The target was the dimerization and phosphoacceptor domain of a histidine kinase from Actinomycetes. Its binding site lay almost entirely on helices, with a middle of small and hydrophobic side chains and charged residues at the edges.

The target sequence was: AVRNRLARELHDSVGHALSAVTLQAGAARRVLDSDPGFVREALTAIEETTRRTVGELDAVLGLLRQDGDGADALA

The starting design, a 90-residue minibinder, was: MSLSREELREKVVDKMIELMQEAKEKMSDEELKRAASTGSVEGFYEFADKFSSLEEAIEYYNELEKKDDEESKNKAIALKYYILAWKEVQ

Predicted starting complex, target first:
């Protein structure tokens, strides 16, 4: 139950982050010549989103190790 | 089929994201920039739990549409997709 809830939370978090990145990259690509200020902002937001998502993955994987029941199989 | 409040909230946000992604190829550059401005993980949840009913959300959308500032215009785009998603999930 805990393992399934964490996996769903991770899937939702990664999915939402990828969706945000896709919108930002698509907008940046469309306005590359007409609004370079927006492009800079979008690239910054993409970097921040991906960095945070990796951190969330690390945190969730840590919780799965603390939850513990099959951890020796990973040795 | 009866969903908890949290489950309904997540379904609406998931549908909102789906609808925005489907519409992006048809959006103007201005609309796409505004959608992207709300396209953060936190931004997708901006309207969660803010409204007691769909009618209340629509009234707020109509108020935002009357305003000229950039923040209200961005919120209007995001709220439009939230409302459409809420209609589809119910």
């Amino acid at each position: 139950a805990v393992r399934n809830r964490l996996a769903r939370e991770l899937h939702d978090s990664v999915g939402h982050a990828l969706s945000a990145v896709t919108l930002q990259a698509g907008a940046a690509r469309r306005v590359l010549d007409s609004d370079p200020g927006f492009v800079r902002e979008a690239l910054t937001a993409i970097e921040e989103t991906t960095r945070r998502t990796v951190g969330e993955l690390d945190a969730v994987l840590g919780l799965l190790r603390q939850d513990g029941d099959g951890a020796d199989a990973l040795a | 089929m009866s969903l908890s409040r949290e489950e309904l909230r997540e379904k609406v946000v998931d549908k909102m994201i789906e609808l925005m992604q489907e519409a992006k190829e048809k959006m103007s550059d201005e609309e796409l920039k505004r959608a992207a401005s709300t396209g953060s993980v936190e931004g997708f949840y901006e309207f969660a739990d803010k409204f007691s009913s769909l009618e209340e959300a629509i009234e707020y959308y109509n108020e935002l549409e009357k305003k000229d500032d950039e923040e209200s215009k961005n919120k209007a785009i995001a709220l439009k997709y939230y409302i459409l998603a809420w209609k589809e999930v119910q």

All structures and effects here came from computational prediction rather than measurement, and real binding may differ. On the target, the site ran from Asp12 and His16, across Ala20, Leu23 and Ala27, to Arg30 and Phe38. Every mutation was made in the binder, on the best design so far, which I will call the current lead.

We begin with Asp29→Tyr/Ala36→Val. Asp29 had formed a salt bridge with target Arg30 and touched Val31, while Ala36 lay against target Leu23 and Gln24. With these mutations in place, predicted binding was far weaker than for the current lead, and no reliable complex emerged. Losing the charge pair or crowding the alanine's space could each have been responsible.

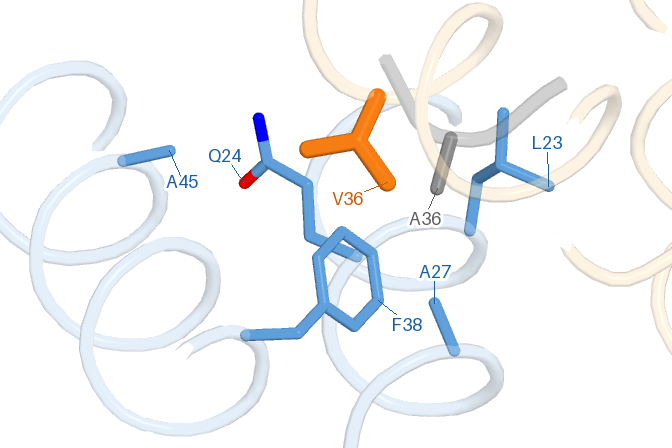
Ala36→Val near target Leu23, Gln24 and Ala27, with the old side chain gray, the new one orange and target residues blue. These views use one predicted model apiece and draw its polar contacts as dashes; the description keeps to bonds found in a majority of the models.

In Gln21→Leu/Tyr45→Glu, the glutamine had hydrogen-bonded to the backbone of target Ser19 and touched Thr22 and Leu23, and the tyrosine had rested on target His16. The pair had essentially no effect on predicted binding. Leucine kept the Thr22 and Leu23 contacts, and glutamate hydrogen-bonded to His16, so one polar interaction may have offset the loss of another.

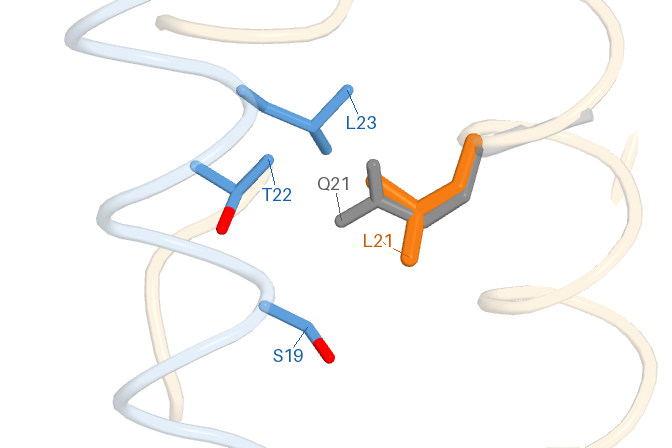
Gln21→Leu beside target Ser19, Thr22 and Leu23.

Next came Met20→Ile/Ala36→Leu. Met20 had only grazed target Leu23, and Ala36 sat against Leu23 and Gln24. The prediction was weakened binding. Both new side chains packed on Leu23, but binder Ile17 lost target His16 and Gln21 lost target Thr22. The new shapes may have nudged the first helix out of place.

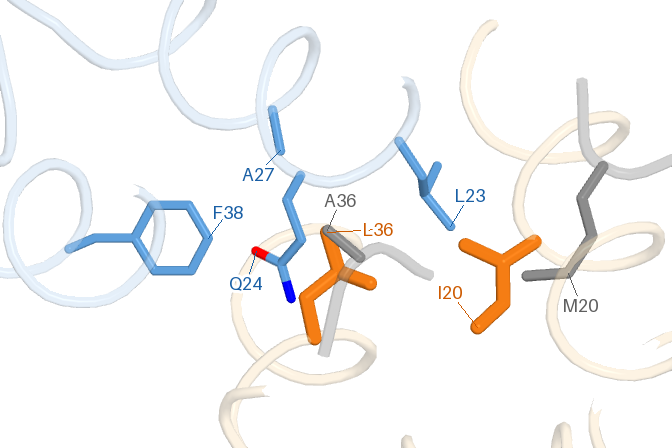
Ala36→Leu and Met20→Ile with target Leu23, Gln24, Ala27 and Phe38.

Leu32→Phe/Phe44→Trp enlarged residues that had contacted target Ala27 and Arg30, and target His16, Ala20 and Leu23, respectively. Set against the current lead, its predicted binding was indistinguishable. Phe32 added target Gly26, and Trp44 traded His16 for Ser19, while binder Glu42 lost its salt bridge to target Arg52. Both sites apparently had room for larger rings.

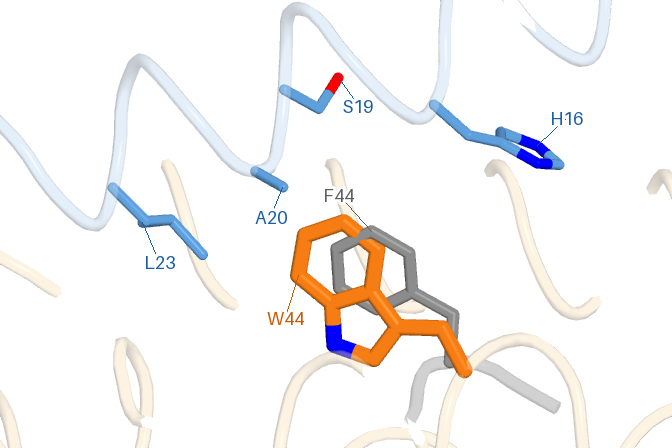
Phe44→Trp beside target His16, Ser19, Ala20 and Leu23.

Gln21→Ser/Asp29→Phe replaced the glutamine lying along target Ser19, Thr22 and Leu23 and the aspartate paired with target Arg30. When these were introduced, predicted binding declined steeply, and the binder found no convincing placement. Again an aromatic ring had displaced Asp29, which suggested that its charge mattered, although the shortened residue 21 could have contributed.

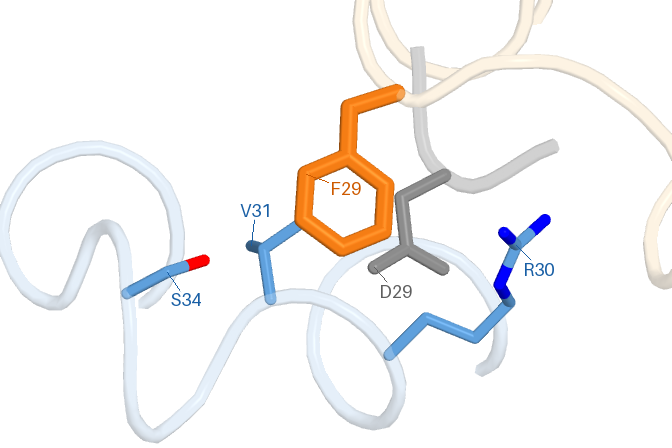
Asp29→Phe near target Arg30, Val31 and Ser34.

In Lys33→Phe/Ala36→Leu, the lysine had lain across target Val31 and Phe38 and paired with Asp35, and the alanine faced target Leu23 and Gln24. Binding was expected to be much poorer, with no dependable arrangement of the chains. Leu36 had allowed a complex earlier, so suspicion fell on losing a lysine that offered both a greasy stem and a charged tip.

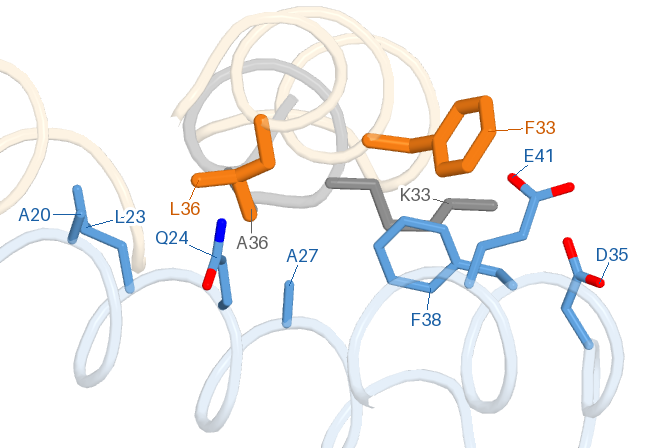
Ala36→Leu and Lys33→Phe with target Leu23, Gln24, Asp35 and Phe38.

Ala35→Ser/Tyr45→Phe altered an alanine that brushed target Leu23 and the tyrosine on target His16. With these in place, modelled binding was far weaker. Both residues kept their contacts, but the binder shifted, its Asp14 losing a hydrogen bond to His16 and its Phe44 leaving target Ala20. The contacts did not explain why such small changes moved it.

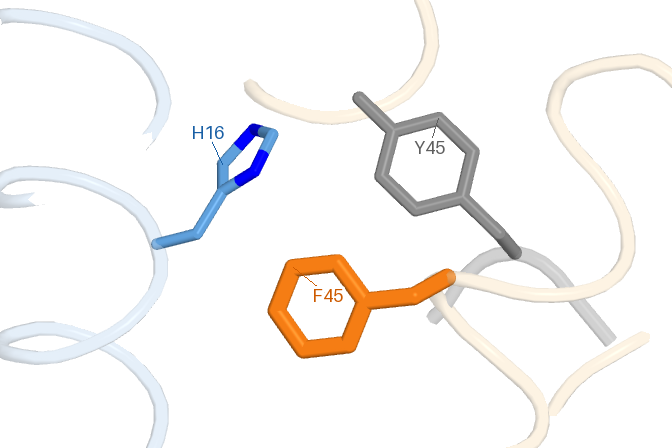
Tyr45→Phe beside target His16.

Ala36→Pro/Glu42→Ala changed the alanine against target Leu23 and Gln24 and the glutamate paired with target Arg52. This severely impaired predicted binding and left no trustworthy complex. Proline tends to disrupt helices and seemed the likelier cause, since an earlier candidate had lost the Arg52 bridge without apparent cost.

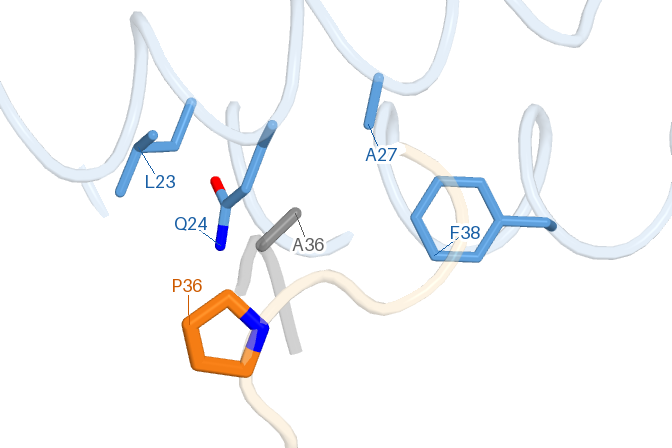
Ala36→Pro, laid onto the earlier design's pose, near target Leu23, Gln24, Ala27 and Phe38.

Lys24→Arg/Met27→Leu involved residues that both hydrogen-bonded to target Arg30 through their backbones. The computed verdict was greatly weakened binding. Those bonds survived, but Arg24 sat close to target Arg29, and binder Glu42 lost target Arg52. Repulsion between the arginines was plausible, though it may not have explained so large a drop.

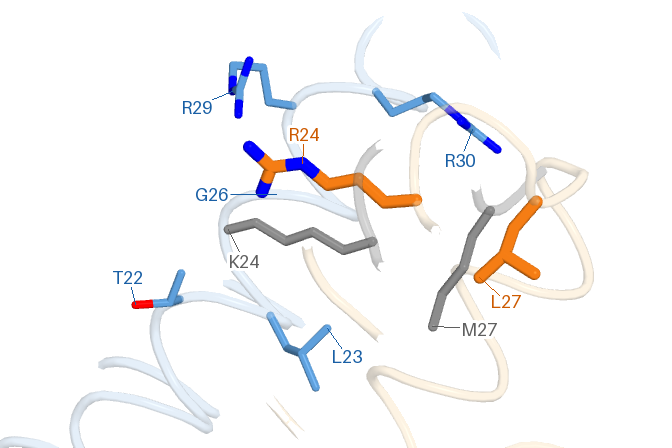
Lys24→Arg and Met27→Leu near target Gly26, Arg29 and Arg30.

In Glu10→Asp/Ala35→Val, the glutamate had been near the like-charged target Asp12, and the alanine just reached target Leu23. Compared with the current lead, predicted binding was about equal. Asp10 withdrew from the target and Val35 packed on Leu23, but binder Gln21 lost target Thr22, perhaps cancelling any benefit.

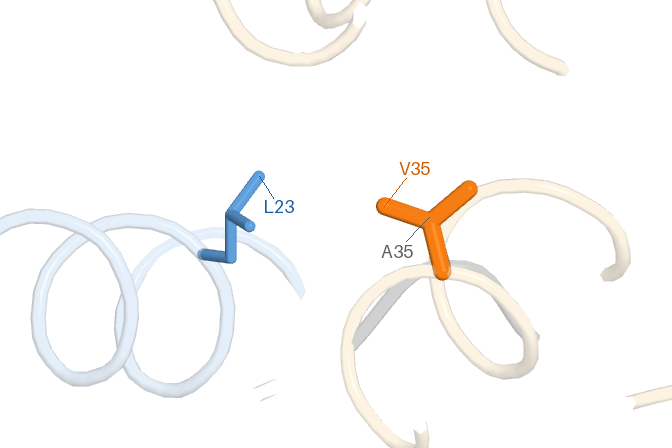
Ala35→Val beside target Leu23.

Val13→Met/Leu32→Lys replaced a valine at the fringe of target His16 and the leucine on target Ala27 and Arg30. On their introduction, predicted binding fell sharply, and no credible binding mode remained. A lysine beside Arg30 probably brought repulsion into a hydrophobic contact, though the methionine could not be cleared.

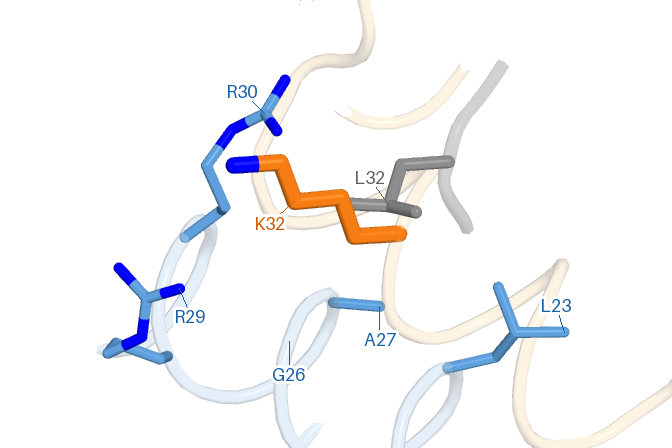
Leu32→Lys, laid onto the earlier design's pose, near target Ala27, Arg29 and Arg30.

Ser28→Asp/Leu32→Phe changed a loop serine that skimmed target Arg30, along with that same leucine. Binding was expected to be comparable. Asp28 made no salt bridge, while Phe32 spread across target Leu23, Gly26, Ala27 and Arg30. Position 32 again seemed to accept a larger hydrophobic group without clear profit.

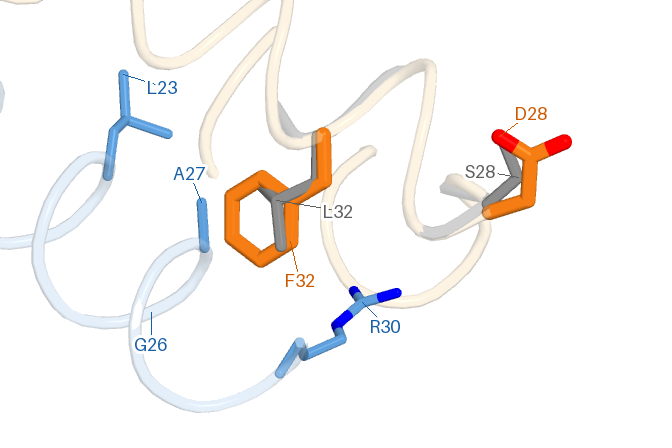
Leu32→Phe and Ser28→Asp with target Leu23, Gly26, Ala27 and Arg30.

In Gly39→Glu/Phe44→Met, the loop glycine had lightly touched target Ala20, Leu23 and Gln24, and the phenylalanine covered target His16, Ala20 and Leu23. With both in place, predicted binding was about the same. Glu39 made no lasting contact and Met44 hardly reached Leu23. Binder Val41 picked up target Ala20 and Gln24, which may have compensated.

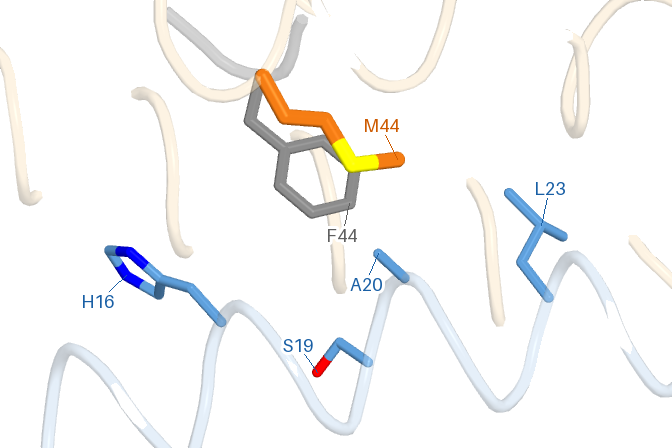
Phe44→Met beside target His16, Ser19, Ala20 and Leu23.

Lys24→Arg/Lys33→Arg exchanged the lysine whose backbone bound target Arg30 and the one spanning target Val31, Asp35 and Phe38. The pair impaired predicted binding. Arg24 again approached target Arg29, this time losing the backbone bond, and Arg33 kept Asp35 and Phe38 but lost Val31. Preserving charge was apparently not enough.

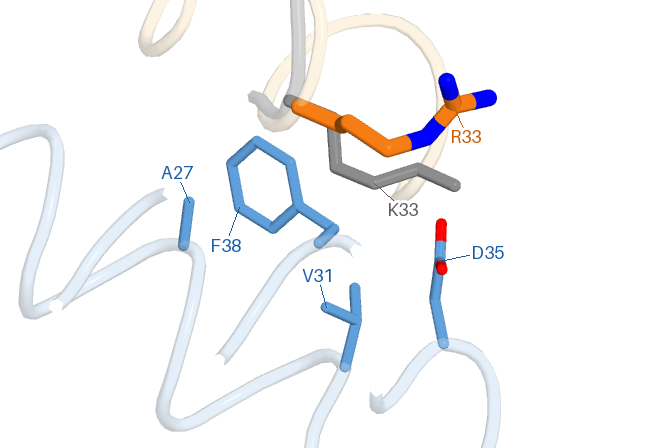
Lys33→Arg near target Val31, Asp35 and Phe38.

Gln21→Leu/Lys24→Ala revisited the glutamine along target Ser19, Thr22 and Leu23 and the lysine backbone-bonded to target Arg30. The prediction was improved binding, and this candidate became the current lead. Leu21 packed on Thr22 and Leu23, while Ala24 only brushed Leu23 and Arg30. Leu21 had brought no net gain with a different partner, so removing a positive charge near target Arg29 and Arg30 was an appealing, though unproven, explanation.

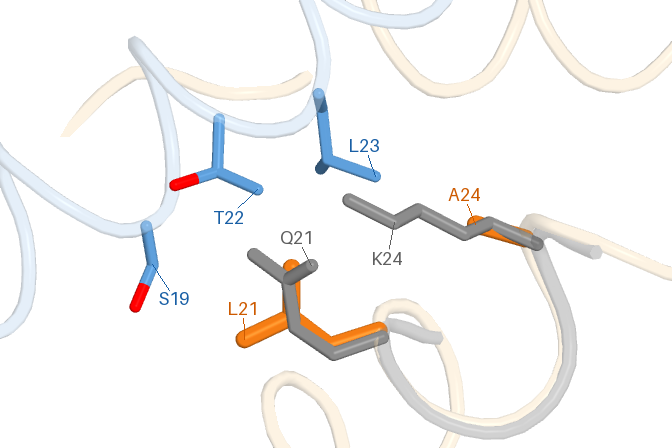
Gln21→Leu and Lys24→Ala with target Ser19, Thr22 and Leu23.

On that background came Ile17→Glu/Ser37→Arg. The isoleucine had rested on target His16, and the serine scarcely reached target Phe38. Set against the current lead, predicted binding was superior, and both mutations were carried forward. Glu17 hydrogen-bonded to target His16 and Ser19, while binder Asp14 gave up its bond to His16. Arg37 lay on Phe38 and formed a salt bridge with target Glu41. Each plausibly helped by matching polar partners at its end of the site.

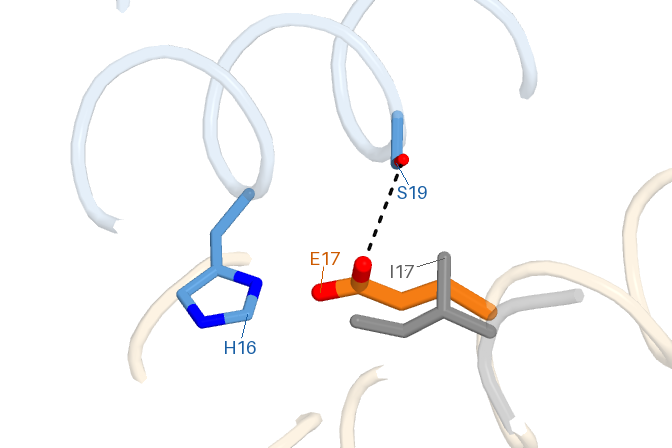
Ile17→Glu beside target His16 and Ser19.

Glu17→Tyr/Ala36→Glu replaced that hydrogen-bonding glutamate and the alanine against target Leu23 and Gln24. When these entered the current lead, predicted binding declined greatly. Tyr17 packed on target His16, Ser19 and Ala20 without the hydrogen bonds, and Glu36 pressed against target Gln24, Ala27 and Phe38. Lost polar bonds and a charge in largely nonpolar surroundings were both likely costs.

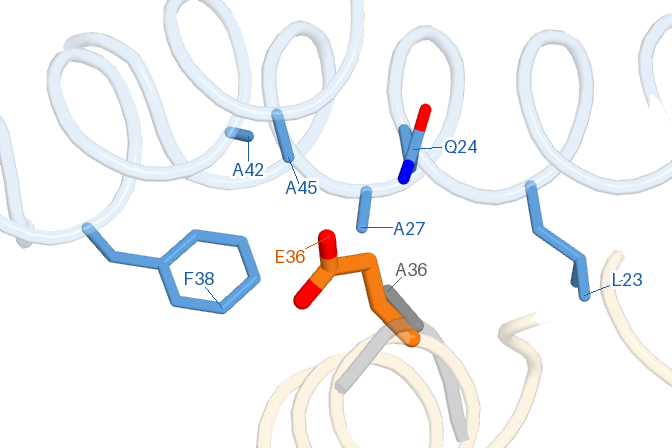
Ala36→Glu among target Leu23, Gln24, Ala27 and Phe38.

Glu17→His/Met27→Trp changed the same glutamate and the methionine whose backbone bound target Arg30. Binding was expected to be far poorer. Trp27 kept the backbone bond, and His17 touched target His16 and Ser19 without hydrogen-bonding to either. That again pointed to the glutamate's value, although both candidates that replaced Met27 had also fared badly.

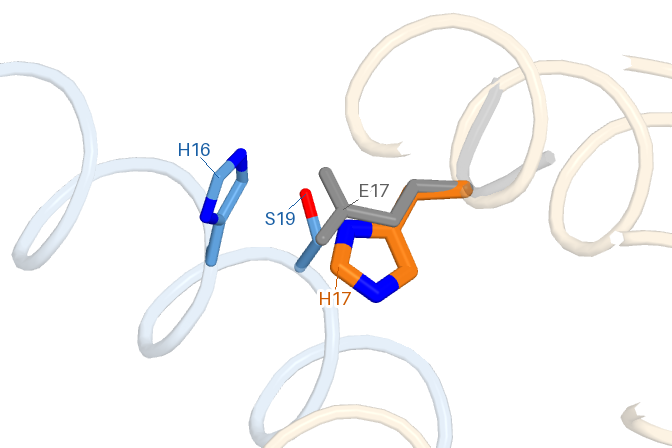
Glu17→His beside target His16 and Ser19.

In Met1→Ser/Gly39→Ser, the methionine had made no persistent target contact, and the glycine only skirted target Ala20, Leu23 and Gln24. With these in place, predicted binding was stronger, and the candidate became the current lead. Ser39 packed on Ala20 and Leu23 and made a backbone hydrogen bond to Gln24, while binder Phe44 regained target His16, which it had lost when Glu17 and Arg37 arrived. Ser1 stayed clear of the target, so a snug fit by the small Ser39 was the likelier cause, though it was never tested alone.

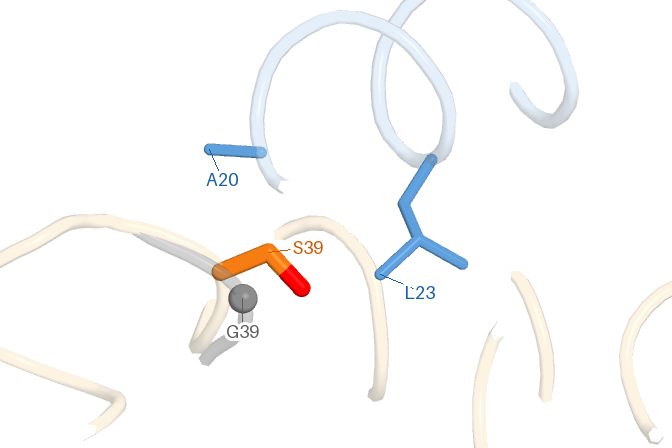
Gly39→Ser beside target Ala20 and Leu23.

That candidate was the best overall. It carried Met1→Ser/Ile17→Glu/Gln21→Leu/Lys24→Ala/Ser37→Arg/Gly39→Ser, had a confidently modelled interface, and was predicted to bind far better than the starting design.

Its sequence was: SSLSREELREKVVDKMEELMLEAAEKMSDEELKRAARTSSVEGFYEFADKFSSLEEAIEYYNELEKKDDEESKNKAIALKYYILAWKEVQ

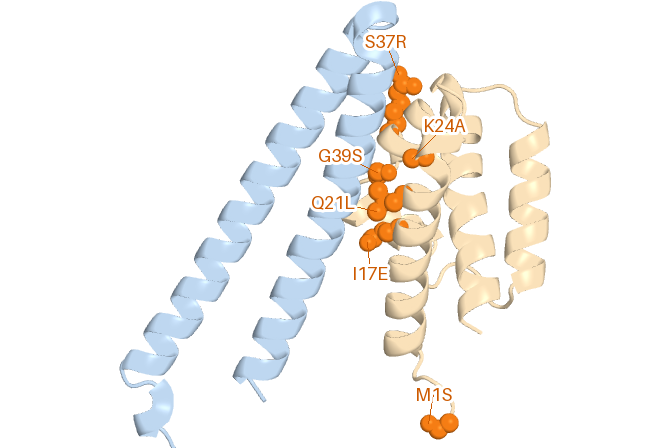
The whole final complex, with the target pale blue, the binder pale orange and the side chains that differ from the start as orange spheres.

So what did this target want? With the caution that mutations always came in pairs, the predictions favored a closely fitted middle. Binder Met20, Leu21 and Phe44 gathered around target Leu23, a hydrophobic residue at 32 covered target Ala27, and Ala36 and Ser39 supplied small side chains against the target helix. Positions 32 and 44 tolerated some variation in size.

Around that middle, the predictions favored matched polar partners: binder Glu17 for target His16 and Ser19, Asp29 for target Arg30, Lys33 for target Asp35, and Arg37 for target Glu41, with the stems of the last two lying on target Phe38. They also favored a small, neutral residue at 24, and keeping Met27 and Tyr45. They argued against anything but alanine among the residues tried at 36, against rings in place of Glu17, Asp29 or Lys33, and against positive charge at 24 or 32, next to the target's own arginines.